User: The target is the cyclophilin-like domain-containing protein from Bacillaceae.

Target sequence: MENVKIKLTFNTEEVIVNMYDNSASRDFLAQLPLTVTLEDYIEKEKISILGEKLSVDTVTAESQSQRGDFAYYSPWGNIAIFYEGLADSTSDLIILGEIETGKETYESIQADFTVHILALF

Starting minibinder: GIVEQLRERNRELFREYEAKLNANRGSSKKEKRKIRDAFNRAQRKALSELYAAEKAAGGDELSLEEQKELYRIMKEEKEKMDELMAQ

This is the structural model for those sequences.
Amino acid sequence: MENVKIKLTFNTEEVIVNMYDNSASRDFLAQLPLTVTLEDYIEKEKISILGEKLSVDTVTAESQSQRGDFAYYSPWGNIAIFYEGLADSTSDLIILGEIETGKETYESIQADFTVHILALF
Amino acid sequence: GIVEQLRERNRELFREYEAKLNANRGSSKKEKRKIRDAFNRAQRKALSELYAAEKAAGGDELSLEEQKELYRIMKEEKEKMDELMAQ
């Protein structure tokens, strides 16, 4: 179970994420399957506010993100997938995983869109 | 609390960046985008500082209601800045 993956599906597209193993990622996996609406934020990331908080007590927050990071932002309680360089002043990010495939599928979408998220395996 | 502090900080930042955007009204889209991006960075930095101060004071994790309100404040001011940039 070291290489847990999740799949995000929307329209006819799929995004595959390799999940890291930490307290936040385990809490997120426990909420799956989810259907969420992703919205664009500042032309750098797609986000959705979660209905339940993730446990971050044992996870070191990051101050920077990269294209392809799948993260949780503690102050708002949202998941995020990044498609532009460093997110500005996002020092309370918890990296949950990294996108393996499908980064290009959501970068050009400006409107809100519905995503189905489920664990593989 | 952190919600009210963020409101005050965002009002201050908005006035500052509104002035910058007005001074650059005739500038290219790229130049205006730089001003908006700087505003977005300043907003996130302000929230990061307030969140760190809350944790240092021994506060508990934010409630879901606080998280939603912090996001609402940030999103509303960002949208107002986006509208100004489009003028």
């Amino acid at each position: 179970m070291e290489n847990v993956k999740i799949k995000l599906t929307f329209n006819t597209e799929e995004v595959i994420v390799n999940m890291y193993d930490n307290s936040a990622s385990r809490d997120f996996l426990a909420q799956l399957p989810l259907t969420v609406t992703l919205e664009d934020y500042i032309e750098k990331e797609k986000i959705s506010i979660l209905g339940e908080k993730l446990s971050v007590d044992t996870v070191t927050a990051e101050s920077q993100s990269q294209r392809g990071d799948f993260a949780y932002y503690s102050p708002w309680g949202n998941i995020a997938i990044f498609y532009e360089g460093l997110a500005d002043s996002t020092s309370d990010l918890i990296i949950l995983g990294e996108i393996e495939t499908g980064k290009e599928t959501y970068e050009s979408i400006q409107a809100d869109f519905t995503v189905h998220i489920l664990a593989l395996f | 609390g952190i919600v009210e502090q963020l409101r005050e900080r965002n009002r201050e930042l908005f006035r500052e960046y509104e002035a910058k955007l007005n001074a650059n009204r005739g500038s290219s889209k790229k130049e205006k985008r730089k001003i908006r991006d700087a505003f977005n960075r300043a907003q996130r930095k302000a929230l990061s500082e307030l969140y760190a101060a809350e944790k240092a004071a021994g506060g508990d994790e934010l409630s879901l209601e606080e998280q939603k309100e912090l996001y609402r404040i940030m999103k509303e001011e960002k949208e107002k800045m986006d509208e100004l940039m489009a003028q």

Model: All structures and binding effects here are inferred by computation, not observed.

User: The first round is Y71K, in the binder's third helix. Tyr71 hydrogen-bonds to the target's Glu39 and rests against its Tyr41, Ile47, Ile49 and Trp76. What happens?

Model: The modelled interaction gets much weaker, and the binder has no reliable placement. That largely hydrophobic patch probably suits an aromatic ring far better than a flexible, charged lysine.

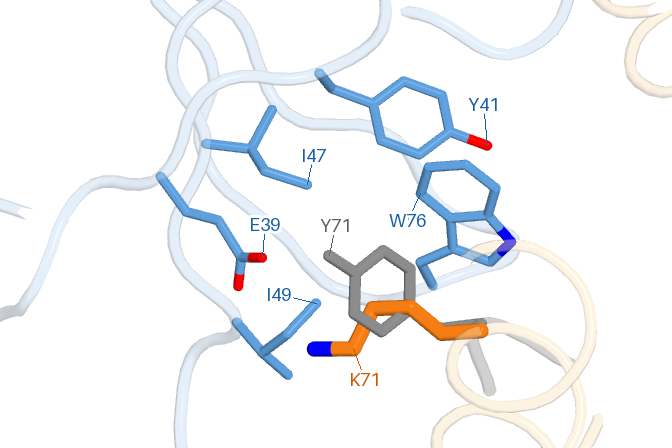
Y71K laid onto the earlier pose, with the old side chain gray, the new one orange, and target Glu39, Tyr41, Ile47, Ile49 and Trp76 blue. Here and below, any dashes link polar atoms that lie close in one sampled model; the text follows the consensus of the predictions, so the two can differ.

User: What about E61F? Glu61, in a binder loop, lies near the target's similarly charged Asp57.

Model: Computed binding hardly moves, so the starting design stays. Phe61 touches target Val56 and Asp57, but neither that nor removing the like charge seems to matter much.

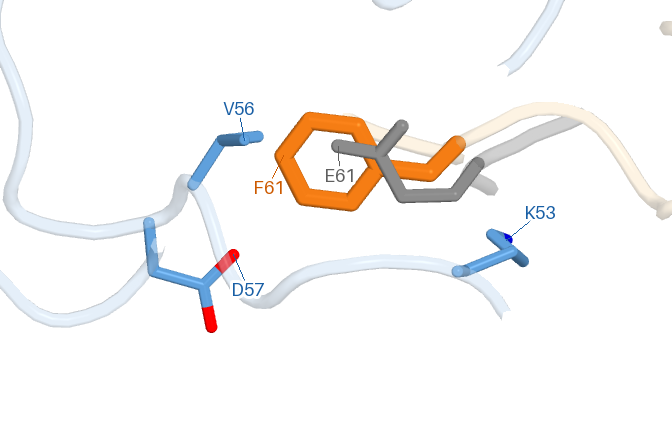
E61F beside target Lys53, Val56 and Asp57.

User: Next is K20A, in the binder's first helix, where Lys20 makes no lasting contact with the target.

Model: Predicted affinity is about the same, and the replacement is not kept. Ala20 makes no lasting contact either, so the position probably contributes little to the interface.

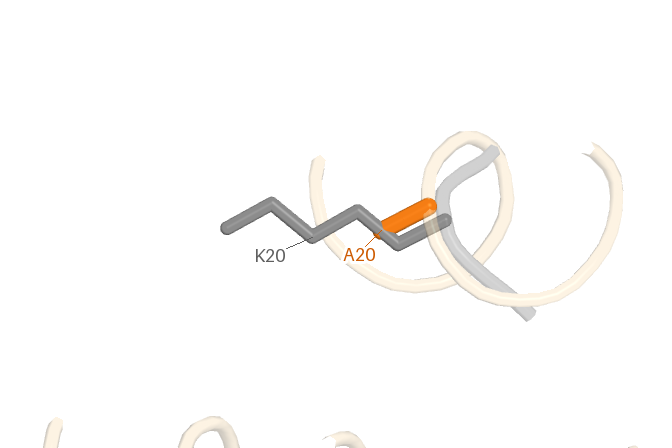
K20A, with no target residue close enough to draw.

User: And K78N? Lys78, in the binder's third helix, leans on the target's Tyr41.

Model: This is predicted to bind better and becomes the best design so far. Asn78 hydrogen-bonds to target Tyr41, while binder Arg44 loses contact with that ring. A short, neutral polar side chain may suit this spot better than a long, charged one.

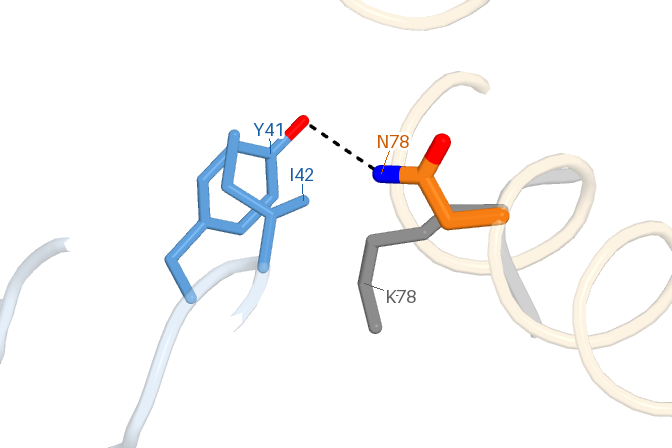
K78N beside target Tyr41 and Ile42.

User: With Asn78 in place, how does L47I fare? Leu47, in the binder's second helix, nestles against target Tyr73, Pro75 and Trp76.

Model: Computed binding goes down sharply, so Leu47 stays. Ile47 keeps target Pro75 and Trp76 but loses Tyr73. Binder Ser48 gains a hydrogen bond to target Asp92, while binder Lys55 loses its salt bridge there and binder Leu64 leaves target Lys53. Isoleucine branches closer to the backbone, so shape probably matters as well as hydrophobicity.

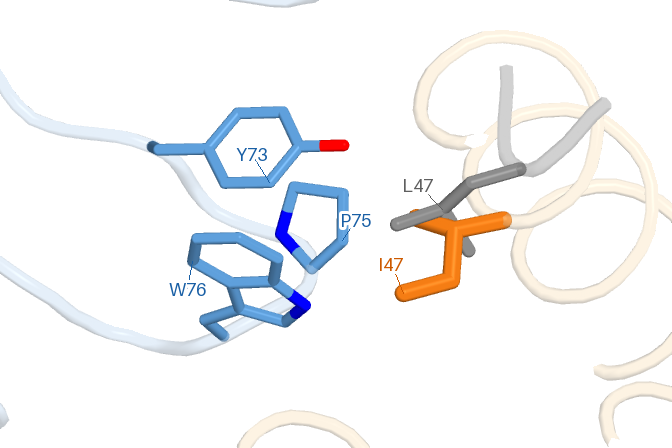
L47I beside target Tyr73, Pro75 and Trp76.

User: The next position along gets S48H. In the best design so far, Ser48 only grazes the target's Ser91 and Asp92.

Model: The modelled interaction gets stronger, and His48 is carried forward. It hydrogen-bonds to target Asp92, probably helped by its longer reach, although binder Lys55 loses its salt bridge to that residue. Binder Tyr51 also gains a hydrogen bond to target Ser74, and binder Tyr71 settles against target Glu39.

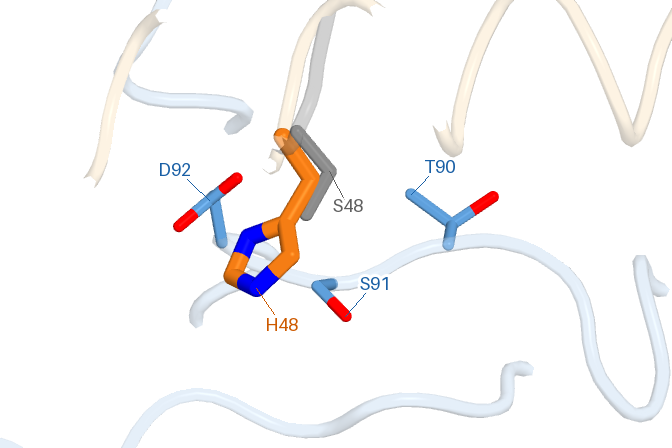
S48H beside target Thr90, Ser91 and Asp92.

User: What does N40D do? Asn40, in the binder's second helix, lies against the target's Ile42.

Model: It is expected to reduce affinity and is dropped. Asp40 still touches target Ile42 and forms a salt bridge with target Lys44, but it also sits near the target's negative Asp88. Binder Arg44 loses contact with target Tyr73. The repulsion and lost packing may outweigh the new bridge.

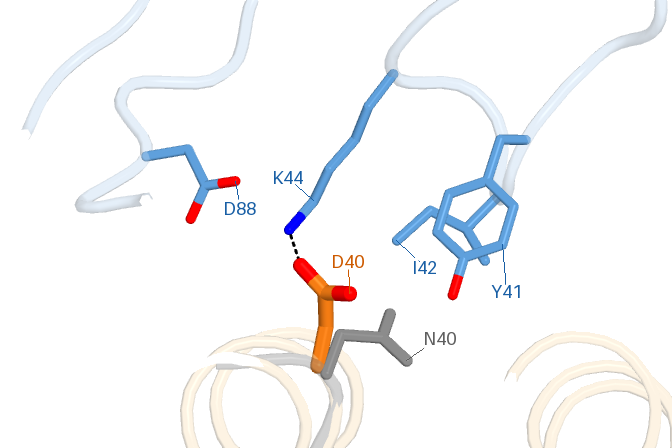
N40D beside target Tyr41, Ile42, Lys44 and Asp88.

User: Then comes R44S, in the same helix. Binder Arg44 forms a salt bridge with target Glu45 and touches target Tyr73 and Trp76.

Model: The calculation strongly disfavors it and yields no dependable arrangement of the complex, so Arg44 stays. Serine is probably too short to reach the glutamate or cover the neighboring aromatic surface.

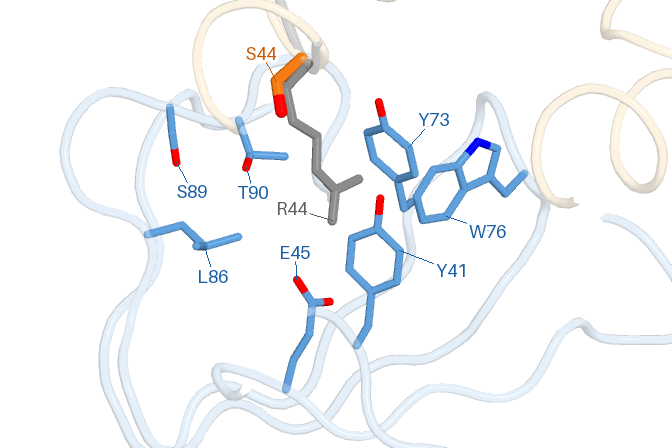
R44S laid onto the earlier pose, near target Tyr41, Glu45, Tyr73 and Trp76.

User: How does Y71K do now that the binder carries Asn78 and His48? Tyr71 hydrogen-bonds to target Glu39 and contacts it along with target Tyr41, Ile47, Ile49 and Trp76.

Model: It is again predicted to bind far worse, with the binder's position uncertain, and is set aside. The gains elsewhere apparently cannot make up for putting lysine in place of this ring.

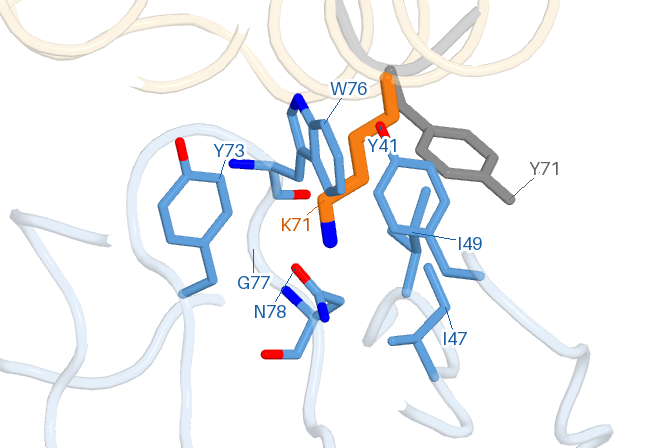
Y71K laid onto the preceding design's pose, near target Tyr41, Ile47, Ile49 and Trp76.

User: What about Q67Y, in the binder's third helix? Gln67 hydrogen-bonds to the backbone of target Ser74 and sits against target Pro75 and Trp76.

Model: Computed binding goes down steeply, and no trustworthy complex emerges, so Gln67 remains. A broad, rigid ring may be unable to bring its polar group to the target backbone as a flexible side chain can.

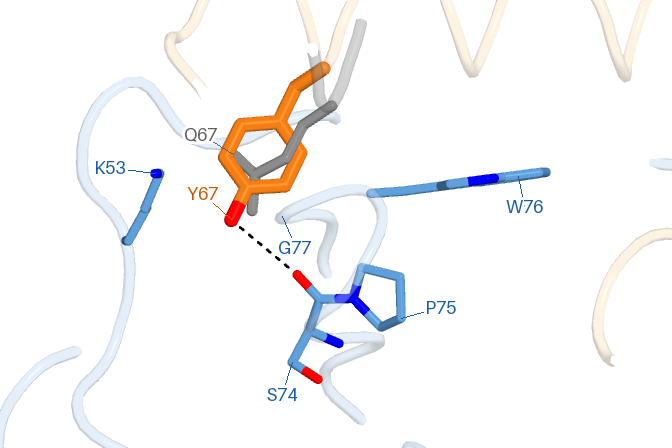
Q67Y beside target Lys53, Ser74, Pro75 and Trp76.

User: And Q67M, replacing that same glutamine and its contacts with target Ser74, Pro75 and Trp76?

Model: The modelled interaction gets far weaker, so this is not kept. Met67 touches target Lys53, Pro75 and Trp76, but the backbone hydrogen bond is gone. Binder Tyr51 also loses its hydrogen bond and packing with target Ser74, and its contact with target Asp92. This suggests position 67 needs a hydrogen-bond donor as well as flexibility.

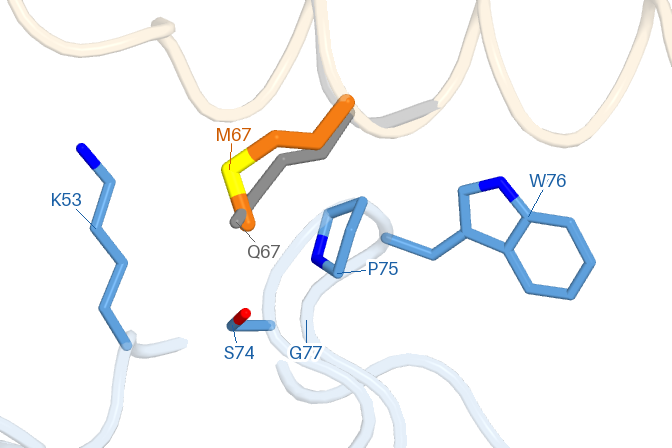
Q67M beside target Lys53, Ser74, Pro75 and Trp76.

User: Q67R also starts from Gln67, bonded to the target's Ser74 backbone beside Pro75 and Trp76. How does it compare?

Model: It is expected to enhance affinity, giving a new best design so far. Arg67 hydrogen-bonds to the backbone of target Leu50, Gly51 and Trp76, and lies along target Lys53 and Trp76. Its long chain and donor-rich tip probably suit those backbone oxygens.

The neighbors shift too. Binder Tyr51 moves its hydrogen bond from target Ser74 to Lys53 and leaves target Asp92, which binder His48 now rests against. Binder Leu64 meets target Gly51, and binder Leu62 loses its backbone bond to target Lys53.

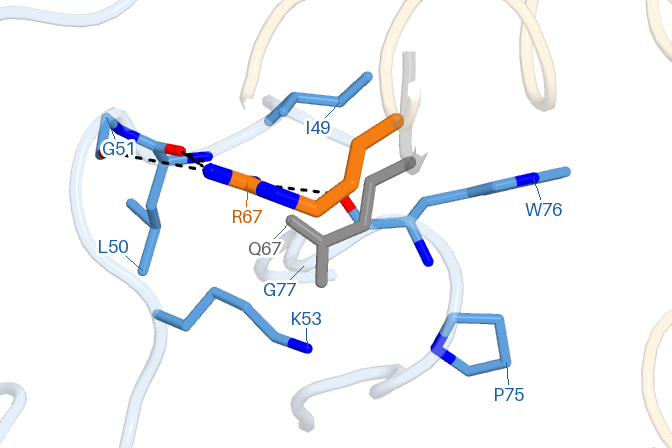
Q67R beside target Leu50, Gly51, Lys53 and Trp76.

User: With Arg67 carried forward, what does R41F do? Arg41, in the binder's second helix, just brushes target Ala87 and Asp88.

Model: The calculation shows no clear preference, so Arg41 stays. Phe41 lies against target Asp88 and Ser89, but this polar loop probably offers a hydrophobic ring little benefit.

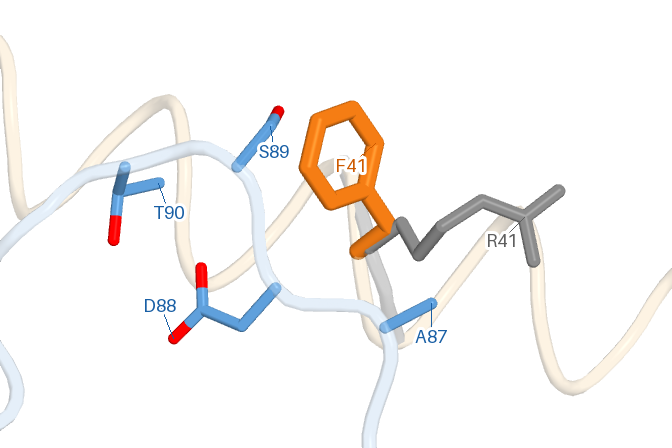
R41F beside target Ala87, Asp88, Ser89 and Thr90.

User: And N78Q? Binder Asn78 currently hydrogen-bonds to target Tyr41 and touches target Ile42.

Model: Computed binding stays about level, and Asn78 is retained. Gln78 keeps the contact with target Ile42 but not the hydrogen bond. Binder Asn40 now bonds to target Tyr41, while binder Lys75 touches that ring and bonds to the backbone of target Asp40. These gains may offset the loss.

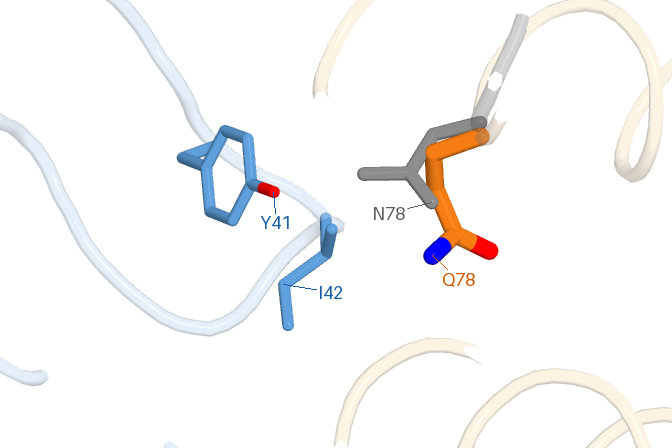
N78Q beside target Tyr41 and Ile42.

User: What happens with R67E? Binder Arg67 bonds to the backbone of target Leu50, Gly51 and Trp76, and contacts target Lys53 and Trp76.

Model: The variant is predicted to bind much worse, with no credible placement on the target, so Arg67 stays. Charged glutamate cannot donate hydrogen bonds to backbone oxygens, which probably matters more than any attraction to target Lys53.

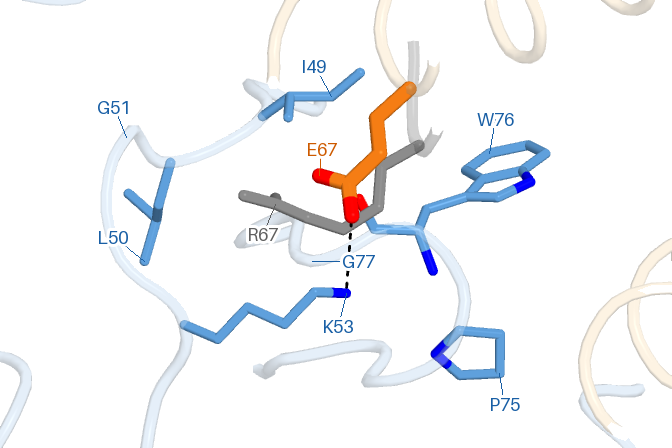
R67E beside target Leu50, Gly51, Lys53 and Trp76.

User: How about R44Y? Binder Arg44 now has its salt bridge to target Glu45 and a contact with target Tyr73.

Model: The modelled interaction is essentially unchanged, and the replacement is not adopted. Tyr44 hydrogen-bonds to target Glu45 and rests against target Tyr73 and Leu86. Taken with the serine result, this suggests that size and a polar tip matter more here than positive charge.

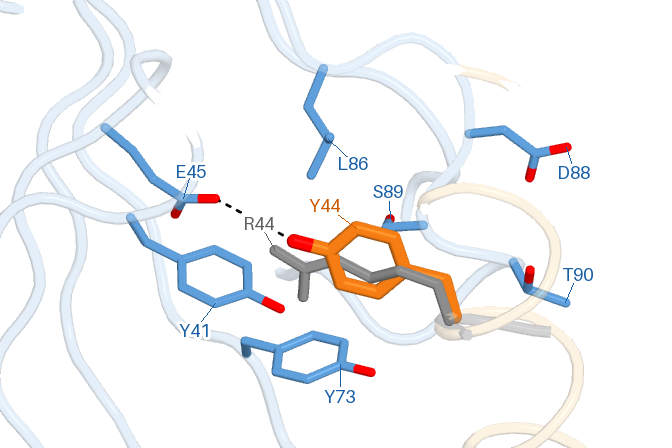
R44Y beside target Glu45, Tyr73 and Leu86.

User: And Y71E? Binder Tyr71 still hydrogen-bonds to target Glu39 and contacts it together with target Tyr41, Ile47, Ile49 and Trp76.

Model: Computed binding goes down, so Tyr71 stays. Glu71 keeps target Ile47, Ile49 and Trp76, but loses Tyr41 and brings a like charge near Glu39 in place of the hydrogen bond. Binder Lys75 gains contact with target Tyr41, and binder Tyr51 leaves target Ser74. Both charges fare worse than tyrosine, pointing to a need for the neutral ring. The contacts do not explain why glutamate costs less than lysine did in the earlier designs.

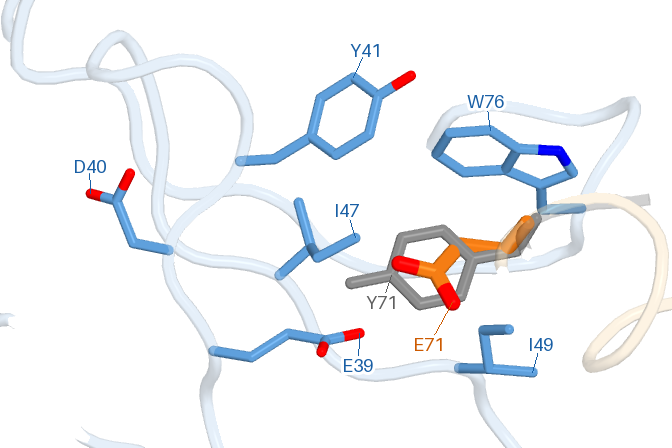
Y71E beside target Glu39, Tyr41, Ile47, Ile49 and Trp76.

User: Which design is best overall?

Model: The one from the Q67R round, which also carries K78N and S48H. It is predicted to bind far better than the start, and its interface is modelled with confidence.

Final sequence: GIVEQLRERNRELFREYEAKLNANRGSSKKEKRKIRDAFNRAQRKALHELYAAEKAAGGDELSLEERKELYRIMKEENEKMDELMAQ

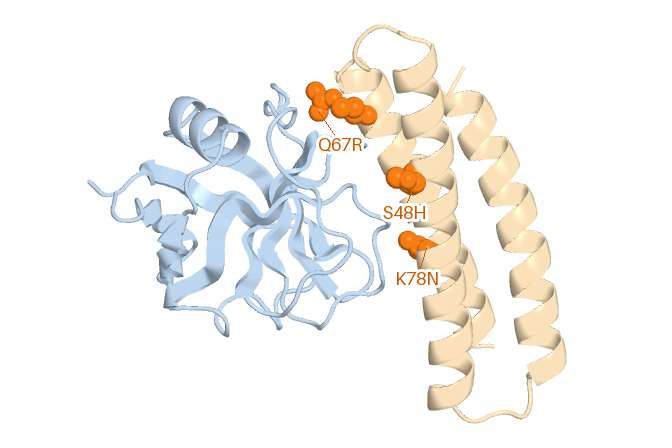
The final complex, with the target pale blue, the binder pale orange and the side chains that differ from the start as orange spheres.

User: What does this target want from a binder?

Model: The predictions favor the binder's second and third helices gathering around target Trp76. Binder position 71 does best with tyrosine, covering the hydrophobic patch and bonding to target Glu39. Position 47 prefers leucine against target Tyr73, Pro75 and Trp76. Position 67 favors a long, flexible hydrogen-bond donor, especially arginine, and position 44 a large side chain able to bond to target Glu45, either arginine or tyrosine.

Around that core, the calculations favor histidine at binder position 48, facing target Asp92, and a neutral amide at 78, beside target Tyr41 and Ile42. They disfavor lysine or glutamate at 71, isoleucine at 47, serine at 44, aspartate at 40, and tyrosine, methionine or glutamate at 67. Extra contacts alone, as with phenylalanine at 41 or 61, bring no clear predicted gain.